The target is a Rap1a immunity protein domain-containing protein from Sphingomonas: MGAVVLTGGALLDDCRAKGSRRERCEAYVHGVIDATTTLAQSAGGNLLCIPTSATMDQIVGSVAGFIASAPAERHMTASSLSIYALQRAYPCPE

The starting binder is a nanobody, numbered sequentially along its chain: QVQLVESGGGLVQVGGSLRLSCVVSGSTSNILFFGWYRQAPGKRREMVADILTGELTFYAGSVKGRFTISRDNAKKTSYLQMNNVKPEDTGVYYCRLVAVASYWGQGTQVTVSS

Structure prediction before any mutation:
Amino acid sequence: MGAVVLTGGALLDDCRAKGSRRERCEAYVHGVIDATTTLAQSAGGNLLCIPTSATMDQIVGSVAGFIASAPAERHMTASSLSIYALQRAYPCPE
Amino acid sequence: QVQLVESGGGLVQVGGSLRLSCVVSGSTSNILFFGWYRQAPGKRREMVADILTGELTFYAGSVKGRFTISRDNAKKTSYLQMNNVKPEDTGVYYCRLVAVASYWGQGTQVTVSS
């Protein structure tokens, strides 16, 4: 039994689609945010600082835009690319 | 416990070069990316460069073409090569590691003199 790992390219395809595939993209990105927030807090820190005013469209836009701009890296895990994109878009204050 | 140690800072003349190093020690095997940030007196800490892979790099506009970030995964080390330095490059340079969380070094001072 092998692990299923979503690639950045596959996530980008979902994020560009409509309907249930777009909803899958949104749920994936939300899950990454929740998981990384939980893990960072357990390590005594924060990784992402997303303002309460940010919409899911804006958040997904940051992730999809980054992956689109990095075609050579689309084979990487969607989670790593999402984390990096979100870190660029929503850094925590110093 | 993860520790980041920057080195290579110091005094450098305008137009000169300097190479900063950041060595990661402690129990971490999965580094997503390294970053270098800097903070001048009275200013906010700002991103200078990030590296996700050896070819996937990002730079602040003010350093693009002059600075180069690199990483050596075997040594768990990131480098920031600073060329053609300007007075506005003066500040404390911090190494950043992103893995399960974000980790910071203590900083190394770079002072650009005329």
């Amino acid at each position: 039994m092998g692990a299923v790992v979503l690639t950045g390219g596959a996530l980008l395809d979902d994020c560009r689609a409509k309907g249930s595939r777009r909803e899958r993209c949104e749920a994936y990105v939300h899950g990454v945010i929740d998981a990384t927030t939980t893990l960072a807090q357990s390590a005594g820190g924060n990784l992402l600082c997303i303002p309460t005013s940010a919409t899911m469209d804006q958040i997904v836009g940051s992730v999809a835009g980054f992956i689109a701009s990095a075609p050579a890296e689309r084979h990487m895990t969607a989670s790593s690319l999402s984390i990096y994109a979100l870190q660029r878009a929503y850094p925590c204050p110093e | 416990q993860v520790q980041l140690v920057e080195s290579g800072g110091g005094l450098v003349q305008v137009g000169g070069s300097l190479r900063l190093s950041c060595v990661v020690s402690g129990s971490t095997s999965n580094i997503l990316f390294f970053g270098w940030y800097r903070q001048a007196p009275g200013k906010r800490r700002e991103m200078v460069a990030d590296i996700l892979t050896g070819e996937l790099t990002f730079y602040a506009g003010s350093v693009k073409g002059r600075f180069t970030i690199s990483r050596d995964n075997a040594k768990k080390t990131s480098y920031l090569q600073m060329n053609n330095v300007k007075p506005e490059d003066t500040g404390v340079y911090y190494c950043r590691l992103v893995a399960v969380a974000s980790y910071w070094g203590q900083g190394t001072q770079v002072t650009v003199s005329s």

Nothing here has been assayed, and all structures and effects on binding are a model's predictions.

The first variant changes the binder's leucine 52 to isoleucine in CDR2 and tyrosine 103 to lysine in CDR3. The old residues only graze the target, at Met76 and Ala43 respectively. The variant ranks lower than the starting design, which remains the baseline. The model cannot place it reliably, so there are no contacts to show whether the altered branching or the added charge is responsible.

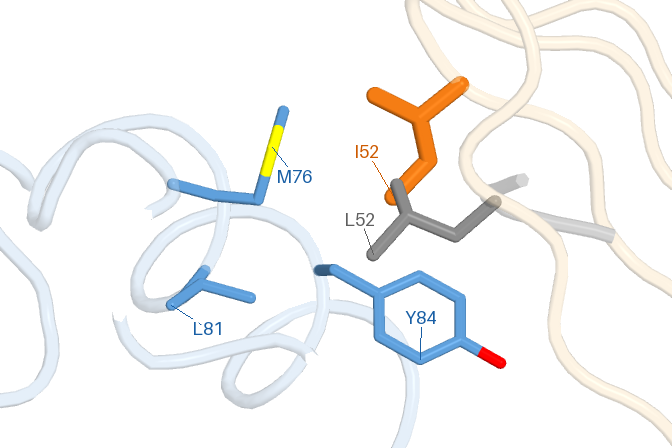
Leucine 52 to isoleucine, with the old side chain gray, the new one orange and target Met76, Leu81 and Tyr84 blue. Only one of the repeated predictions is pictured each time, with dashes for its possible hydrogen bonds; only those that persist from model to model count as bonds in the text.

Next come arginine 96 to leucine and serine 102 to phenylalanine, both in CDR3. Arg96 hydrogen-bonds to target Gln87, while Ser102 brushes target Asn46 and Leu47. The modelled interaction gets weaker, and no dependable binding position emerges. Leucine cannot keep the hydrogen bond, but the bulky new ring could equally be the trouble.

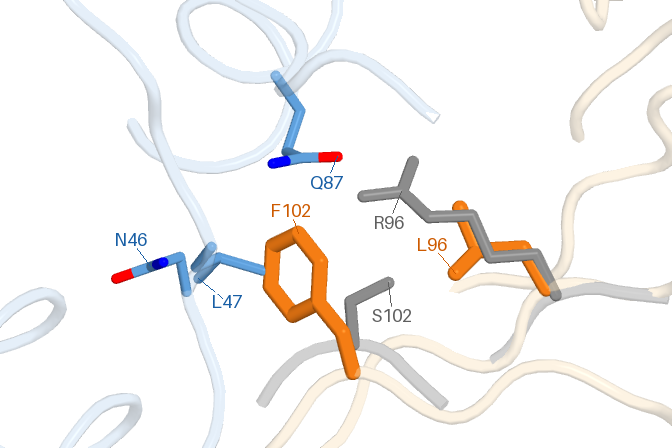
Serine 102 to phenylalanine and arginine 96 to leucine, laid onto the earlier pose beside target Asn46, Leu47 and Gln87.

Aspartate 50 to asparagine in CDR2 is paired with tyrosine 103 to arginine. Asp50 lies against target Tyr84 and hydrogen-bonds to it, whereas Tyr103 just reaches target Ala43. This variant is expected to be a weaker binder, and its placement is uncertain. A neutral amide generally accepts a hydrogen bond less well than a carboxylate, which may matter here, though a positive charge at 103 is again a suspect.

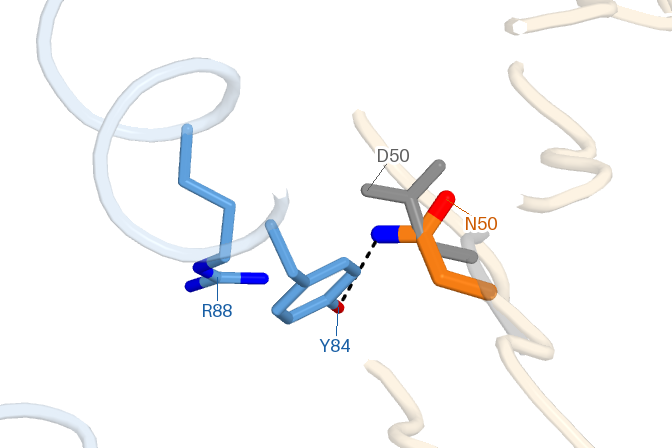
Aspartate 50 to asparagine, with target Tyr84 and Arg88.

Phenylalanine 33 to lysine in CDR1 comes with tyrosine 103 to phenylalanine. Phe33 rests on target Tyr84 and Gln87, and Tyr103 has its marginal contact with target Ala43. The pair ranks lower, with no well-defined complex. I suspect the lysine more, since it replaces a packed ring with a charge, while the other swap removes only a peripheral hydroxyl.

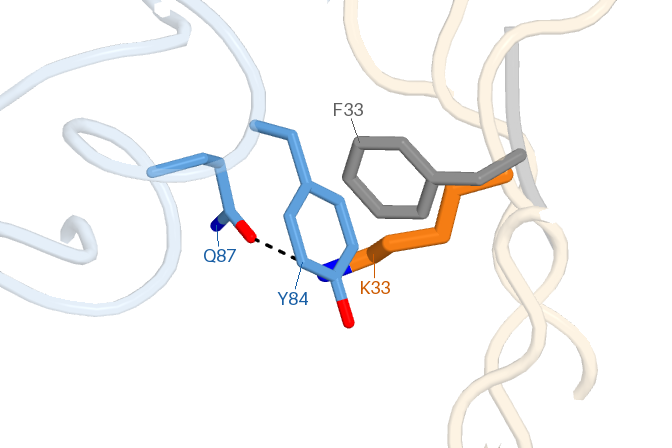
Phenylalanine 33 to lysine, beside target Tyr84 and Gln87.

A broader variant combines leucine 56 to tyrosine in CDR2 with arginine 96 to leucine, valine 98 to threonine and tyrosine 103 to phenylalanine in CDR3. Leu56 leans on target Glu73, Arg96 bonds to target Gln87, Val98 skims target Leu47 and Gln87, and Tyr103 skims target Ala43. The ranking is about the same, and the baseline stays.

Tyr56 covers target Glu73 and Met76 and hydrogen-bonds to His75, and Thr98 settles against target Leu47. Leu96 hardly reaches Gln87, and Phe103 has no lasting contact. Gains and losses may cancel. In this setting, at least, the model can place the binder without Arg96 or the Tyr103 hydroxyl.

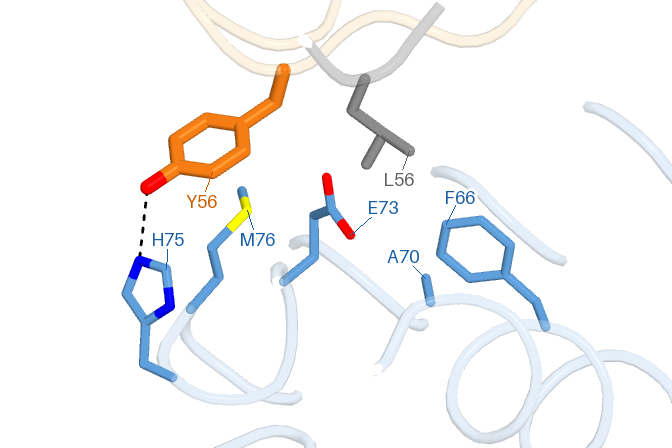
Leucine 56 to tyrosine, with target Phe66, Ala70, Glu73, His75 and Met76.

Phenylalanine 34 to methionine is a lone CDR1 swap, at a residue with no persistent target contact. The modelled interaction is essentially unchanged, and the swap is not kept. Methionine does not engage the target either, which probably explains the indifference.

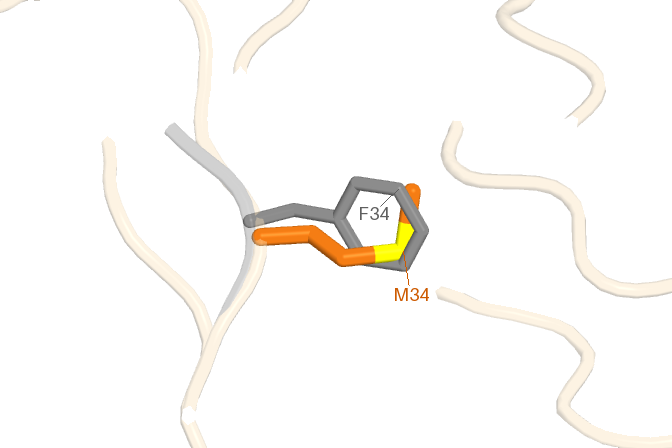
Phenylalanine 34 to methionine, with no target residue close enough to draw.

The next variant takes aspartate 50 to threonine, leucine 52 to valine, phenylalanine 58 to histidine and arginine 96 to lysine. In CDR2, Asp50 bonds to target Tyr84, Leu52 grazes target Met76, and Phe58 sits against target Phe66 and Tyr84. Arg96 holds target Gln87. The result ranks lower and cannot be docked with confidence. Disturbing both polar and aromatic partners of Tyr84 is a plausible cause, but no single swap can be blamed.

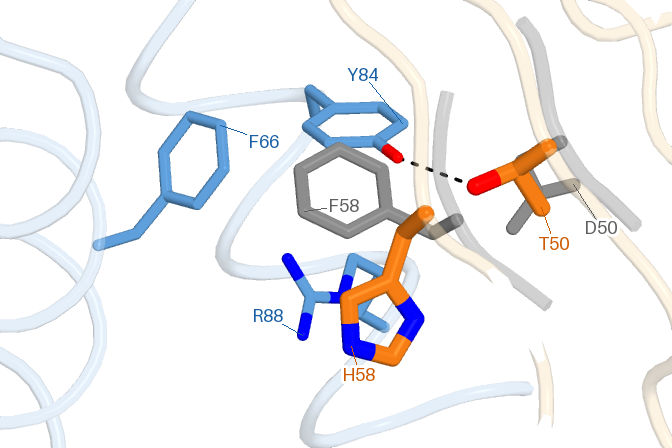
Phenylalanine 58 to histidine and aspartate 50 to threonine, with target Phe66, Tyr84 and Arg88.

Phenylalanine 33 to tryptophan is tried with alanine 101 to isoleucine in CDR3. Phe33 lies on target Tyr84 and Gln87, and Ala101 on target Ala40. The modelled interaction gets much stronger, and this becomes the baseline. Trp33 keeps the old contacts and adds target Ile83, while Ile101 spans target Ala40, Ala43 and Gly45. Both larger side chains probably bury more nonpolar surface, with the target's alanines and glycine leaving room for isoleucine. Their shares of the gain cannot be separated.

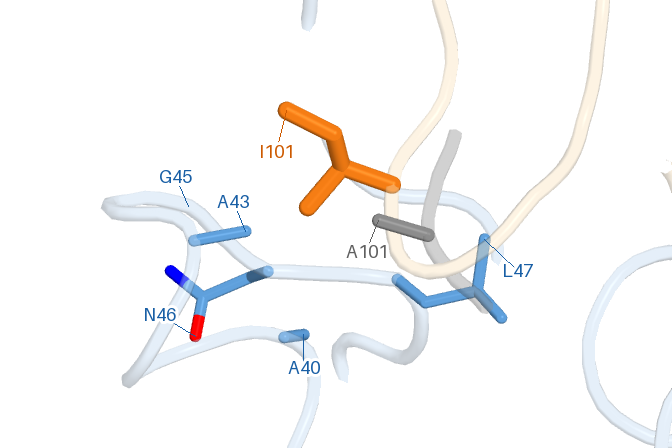
Alanine 101 to isoleucine, with target Ala40, Ala43, Gly45, Asn46 and Leu47.

On that background, phenylalanine 34 to methionine returns alongside valine 100 to alanine in CDR3. Phe34 stays clear of the target, and Val100 contacts target Leu39. The variant ranks higher, and both swaps carry forward. Met34 still has no stable partner and Ala100 still meets Leu39, so the contacts do not explain the gain. Since Met34 alone is neutral in the starting design, alanine is the likelier contributor, although the background now differs.

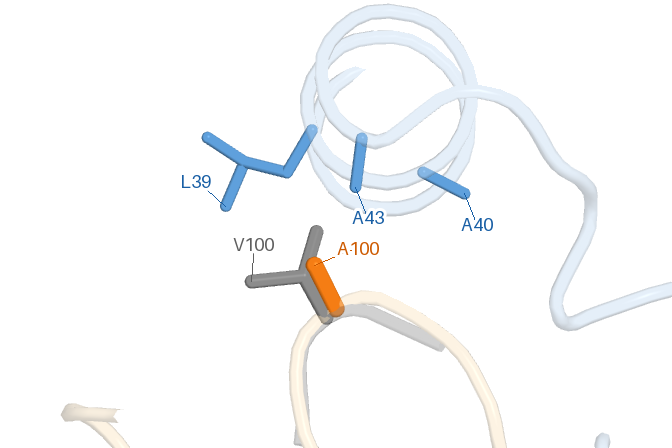
Valine 100 to alanine, beside target Leu39, Ala40 and Ala43.

Threonine 53 to proline in CDR2 is combined with serine 102 to lysine. The old residues lightly touch target Met76 and Leu47, respectively. This is expected to be a much weaker binder than the baseline. Yet Pro53 keeps the glancing contact, and Lys102 gains a salt bridge to target Glu94 and a hydrogen bond to the backbone of target Cys92. The loss is not evident from these contacts. Proline may strain the loop, or lysine may pay more to shed water than its bonds return.

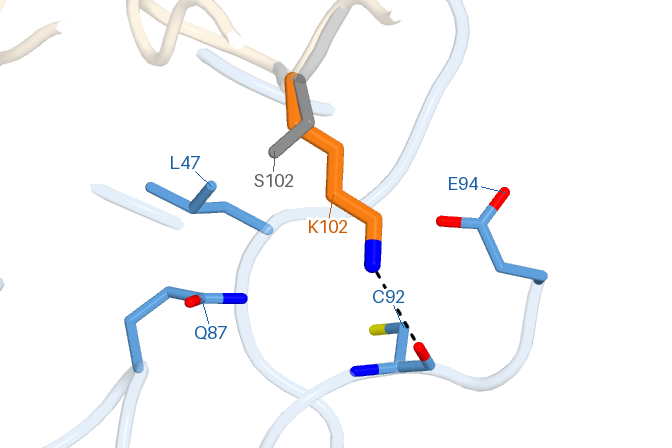
Serine 102 to lysine, with target Leu47, Gln87, Cys92 and Glu94.

Leucine 56 to serine is tested alone. In the current baseline, this leucine lies across target Glu73 and Met76. The modelled interaction gets stronger, and serine is kept. Ser56 stays against Glu73 and now hydrogen-bonds to it, and a small hydroxyl plausibly suits that carboxylate better than a hydrocarbon does. Packing also appears between framework Met47 and target Arg88, Leu52 and target Met76, and Phe58 and target Ala70, suggesting that the binder seats more closely.

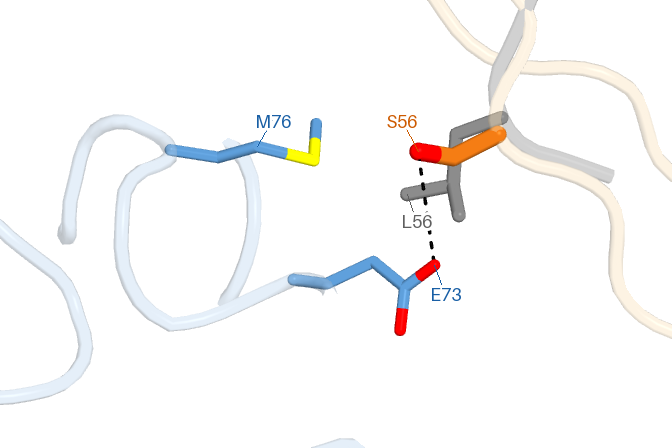
Leucine 56 to serine, beside target Glu73 and Met76.

Another variant brings together leucine 32 to valine in CDR1, leucine 52 to phenylalanine, isoleucine 101 to aspartate and serine 102 to glutamine. Leu32 rests on target Ile83, Leu52 on target Met76 and Tyr84, and Ile101 on target Ala40, Ala43 and Gly45, while Ser102 brushes target Leu47. It ranks far lower.

Val32 loses Ile83 and only grazes target Ser80, and Asp101 retains just Gly45. Phe52 adds target Ser80, and Gln102 meets target Leu47 and bonds to the backbone of Asn46. Elsewhere, Ser56 shifts its packing from target Glu73 to Met76, and the recently gained contacts with target Arg88 and Ala70 disappear. Lost hydrophobic coverage and a charge beside a nonpolar patch probably outweigh the additions, though no swap is isolated.

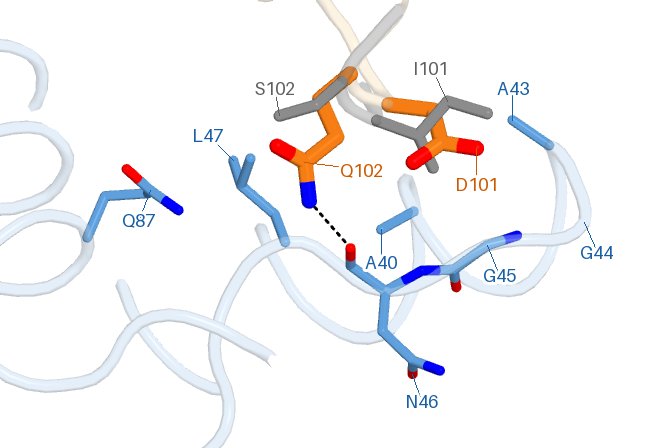
Isoleucine 101 to aspartate and serine 102 to glutamine, with target residues including Ala40, Ala43, Gly45, Asn46 and Leu47.

Threonine 28 to valine and leucine 32 to methionine in CDR1 are joined by glycine 54 to threonine and glutamate 55 to glycine in CDR2. Of the old residues, only Leu32 consistently touches the target, at Ile83. The variant is expected to be a stronger binder and becomes the baseline. Met32 keeps Ile83 and Thr54 picks up target Met76, while Val28 and Gly55 stay off the interface and Phe58 loses target Ala70. The extra Met76 packing may help, but so might a loop reshaped by moving its glycine.

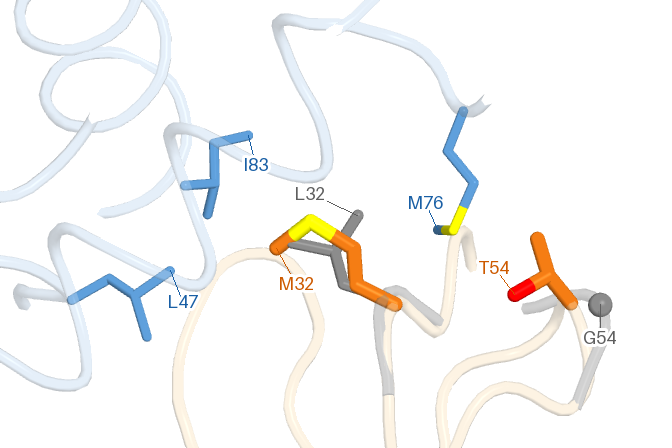
Leucine 32 to methionine and glycine 54 to threonine, with target Leu47, Met76 and Ile83.

Leucine 52 to isoleucine is now paired with serine 56 to arginine. Leu52 touches target Met76 and Tyr84, and Ser56 hydrogen-bonds to target Glu73. The modelled interaction gets weaker. Arg56 forms a salt bridge with Glu73, but Ile52 loses Tyr84, and Phe58 gives up a contact it has with Glu73 in the baseline. A salt bridge from a long, flexible side chain may not repay the lost packing.

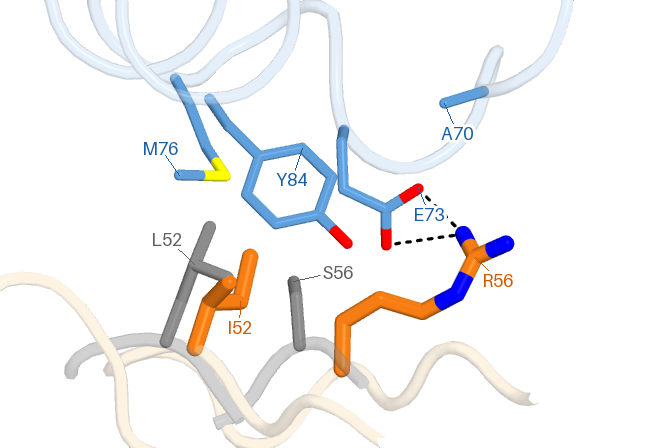
Serine 56 to arginine and leucine 52 to isoleucine, with target Ala70, Glu73, Met76 and Tyr84.

Valine 98 to methionine changes a CDR3 residue that by now sits against target Leu47. This single swap ranks lower. Met98 keeps Leu47 and also reaches target Gln87, so lost contact is not the explanation. Perhaps the longer chain crowds the site or costs more to immobilize.

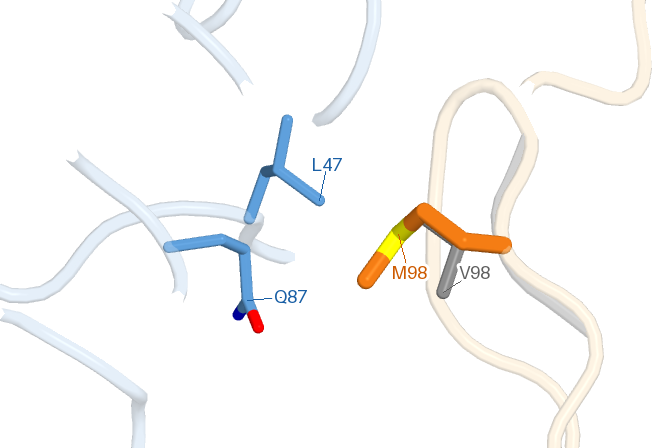
Valine 98 to methionine, beside target Leu47 and Gln87.

Aspartate 50 to phenylalanine and arginine 96 to phenylalanine replace the hydrogen-bond partners of target Tyr84 and Gln87, respectively. The variant ranks far lower, and the model finds no convincing way to seat it. Neither ring can make those bonds, and their bulk may also obstruct the fit.

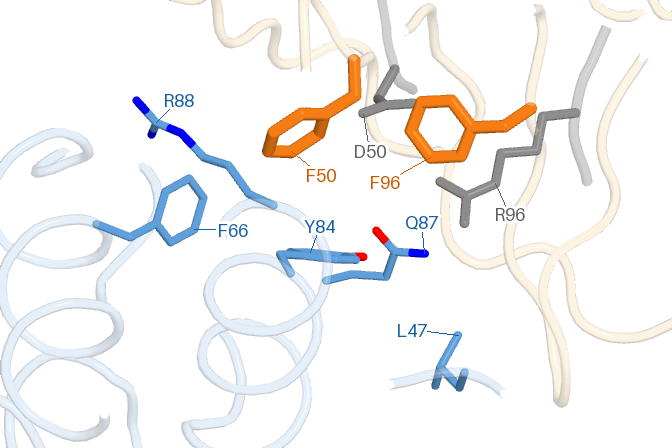
Aspartate 50 and arginine 96 each to phenylalanine, with target Leu47, Phe66, Tyr84, Gln87 and Arg88.

The best design overall carries Val28, Met32, Trp33, Met34, Thr54, Gly55, Ser56, Ala100 and Ile101. It ranks far higher than the start, with a confidently predicted interface.

Its sequence is: QVQLVESGGGLVQVGGSLRLSCVVSGSVSNIMWMGWYRQAPGKRREMVADILTTGSTFYAGSVKGRFTISRDNAKKTSYLQMNNVKPEDTGVYYCRLVAAISYWGQGTQVTVSS

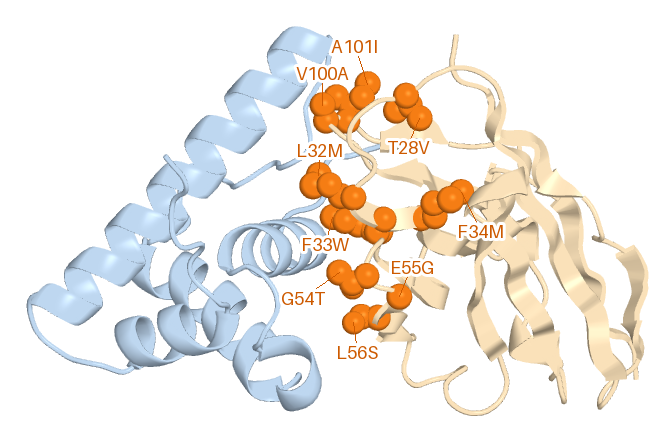
The final complex, with the target pale blue, the binder pale orange and side chains that differ from the start as orange spheres.

The predictions favor a binder centered on the target's helical Ile83, Tyr84 and Gln87. On the binder, that means a large aromatic at 33, leucine or methionine at 32, and Asp50, Leu52 and Phe58 around the target tyrosine. Every variant altering 50, 52 or 58 ranks lower, though always with other swaps present. Arg96 supplies a hydrogen bond to target Gln87 but appears replaceable in some company.

Around this center, the model prefers a small hydrogen-bond donor at 56 for target Glu73, and compact valine over methionine at 98 for target Leu47. Combined swaps also support a branched hydrophobe at 101 for the target's Ala40 and Ala43 patch, alanine at 100 by target Leu39, and threonine at 54 on target Met76. Framework Arg45 adds a salt bridge to target Glu94, and framework Met47 rests on target Arg88. With the same caution about combined swaps, the predictions argue against charge at 33 or 101, positive charge at 103, proline at 53 and larger residues at 102. Extra polar bonds alone do not ensure stronger predicted binding, so preserve the close packing first.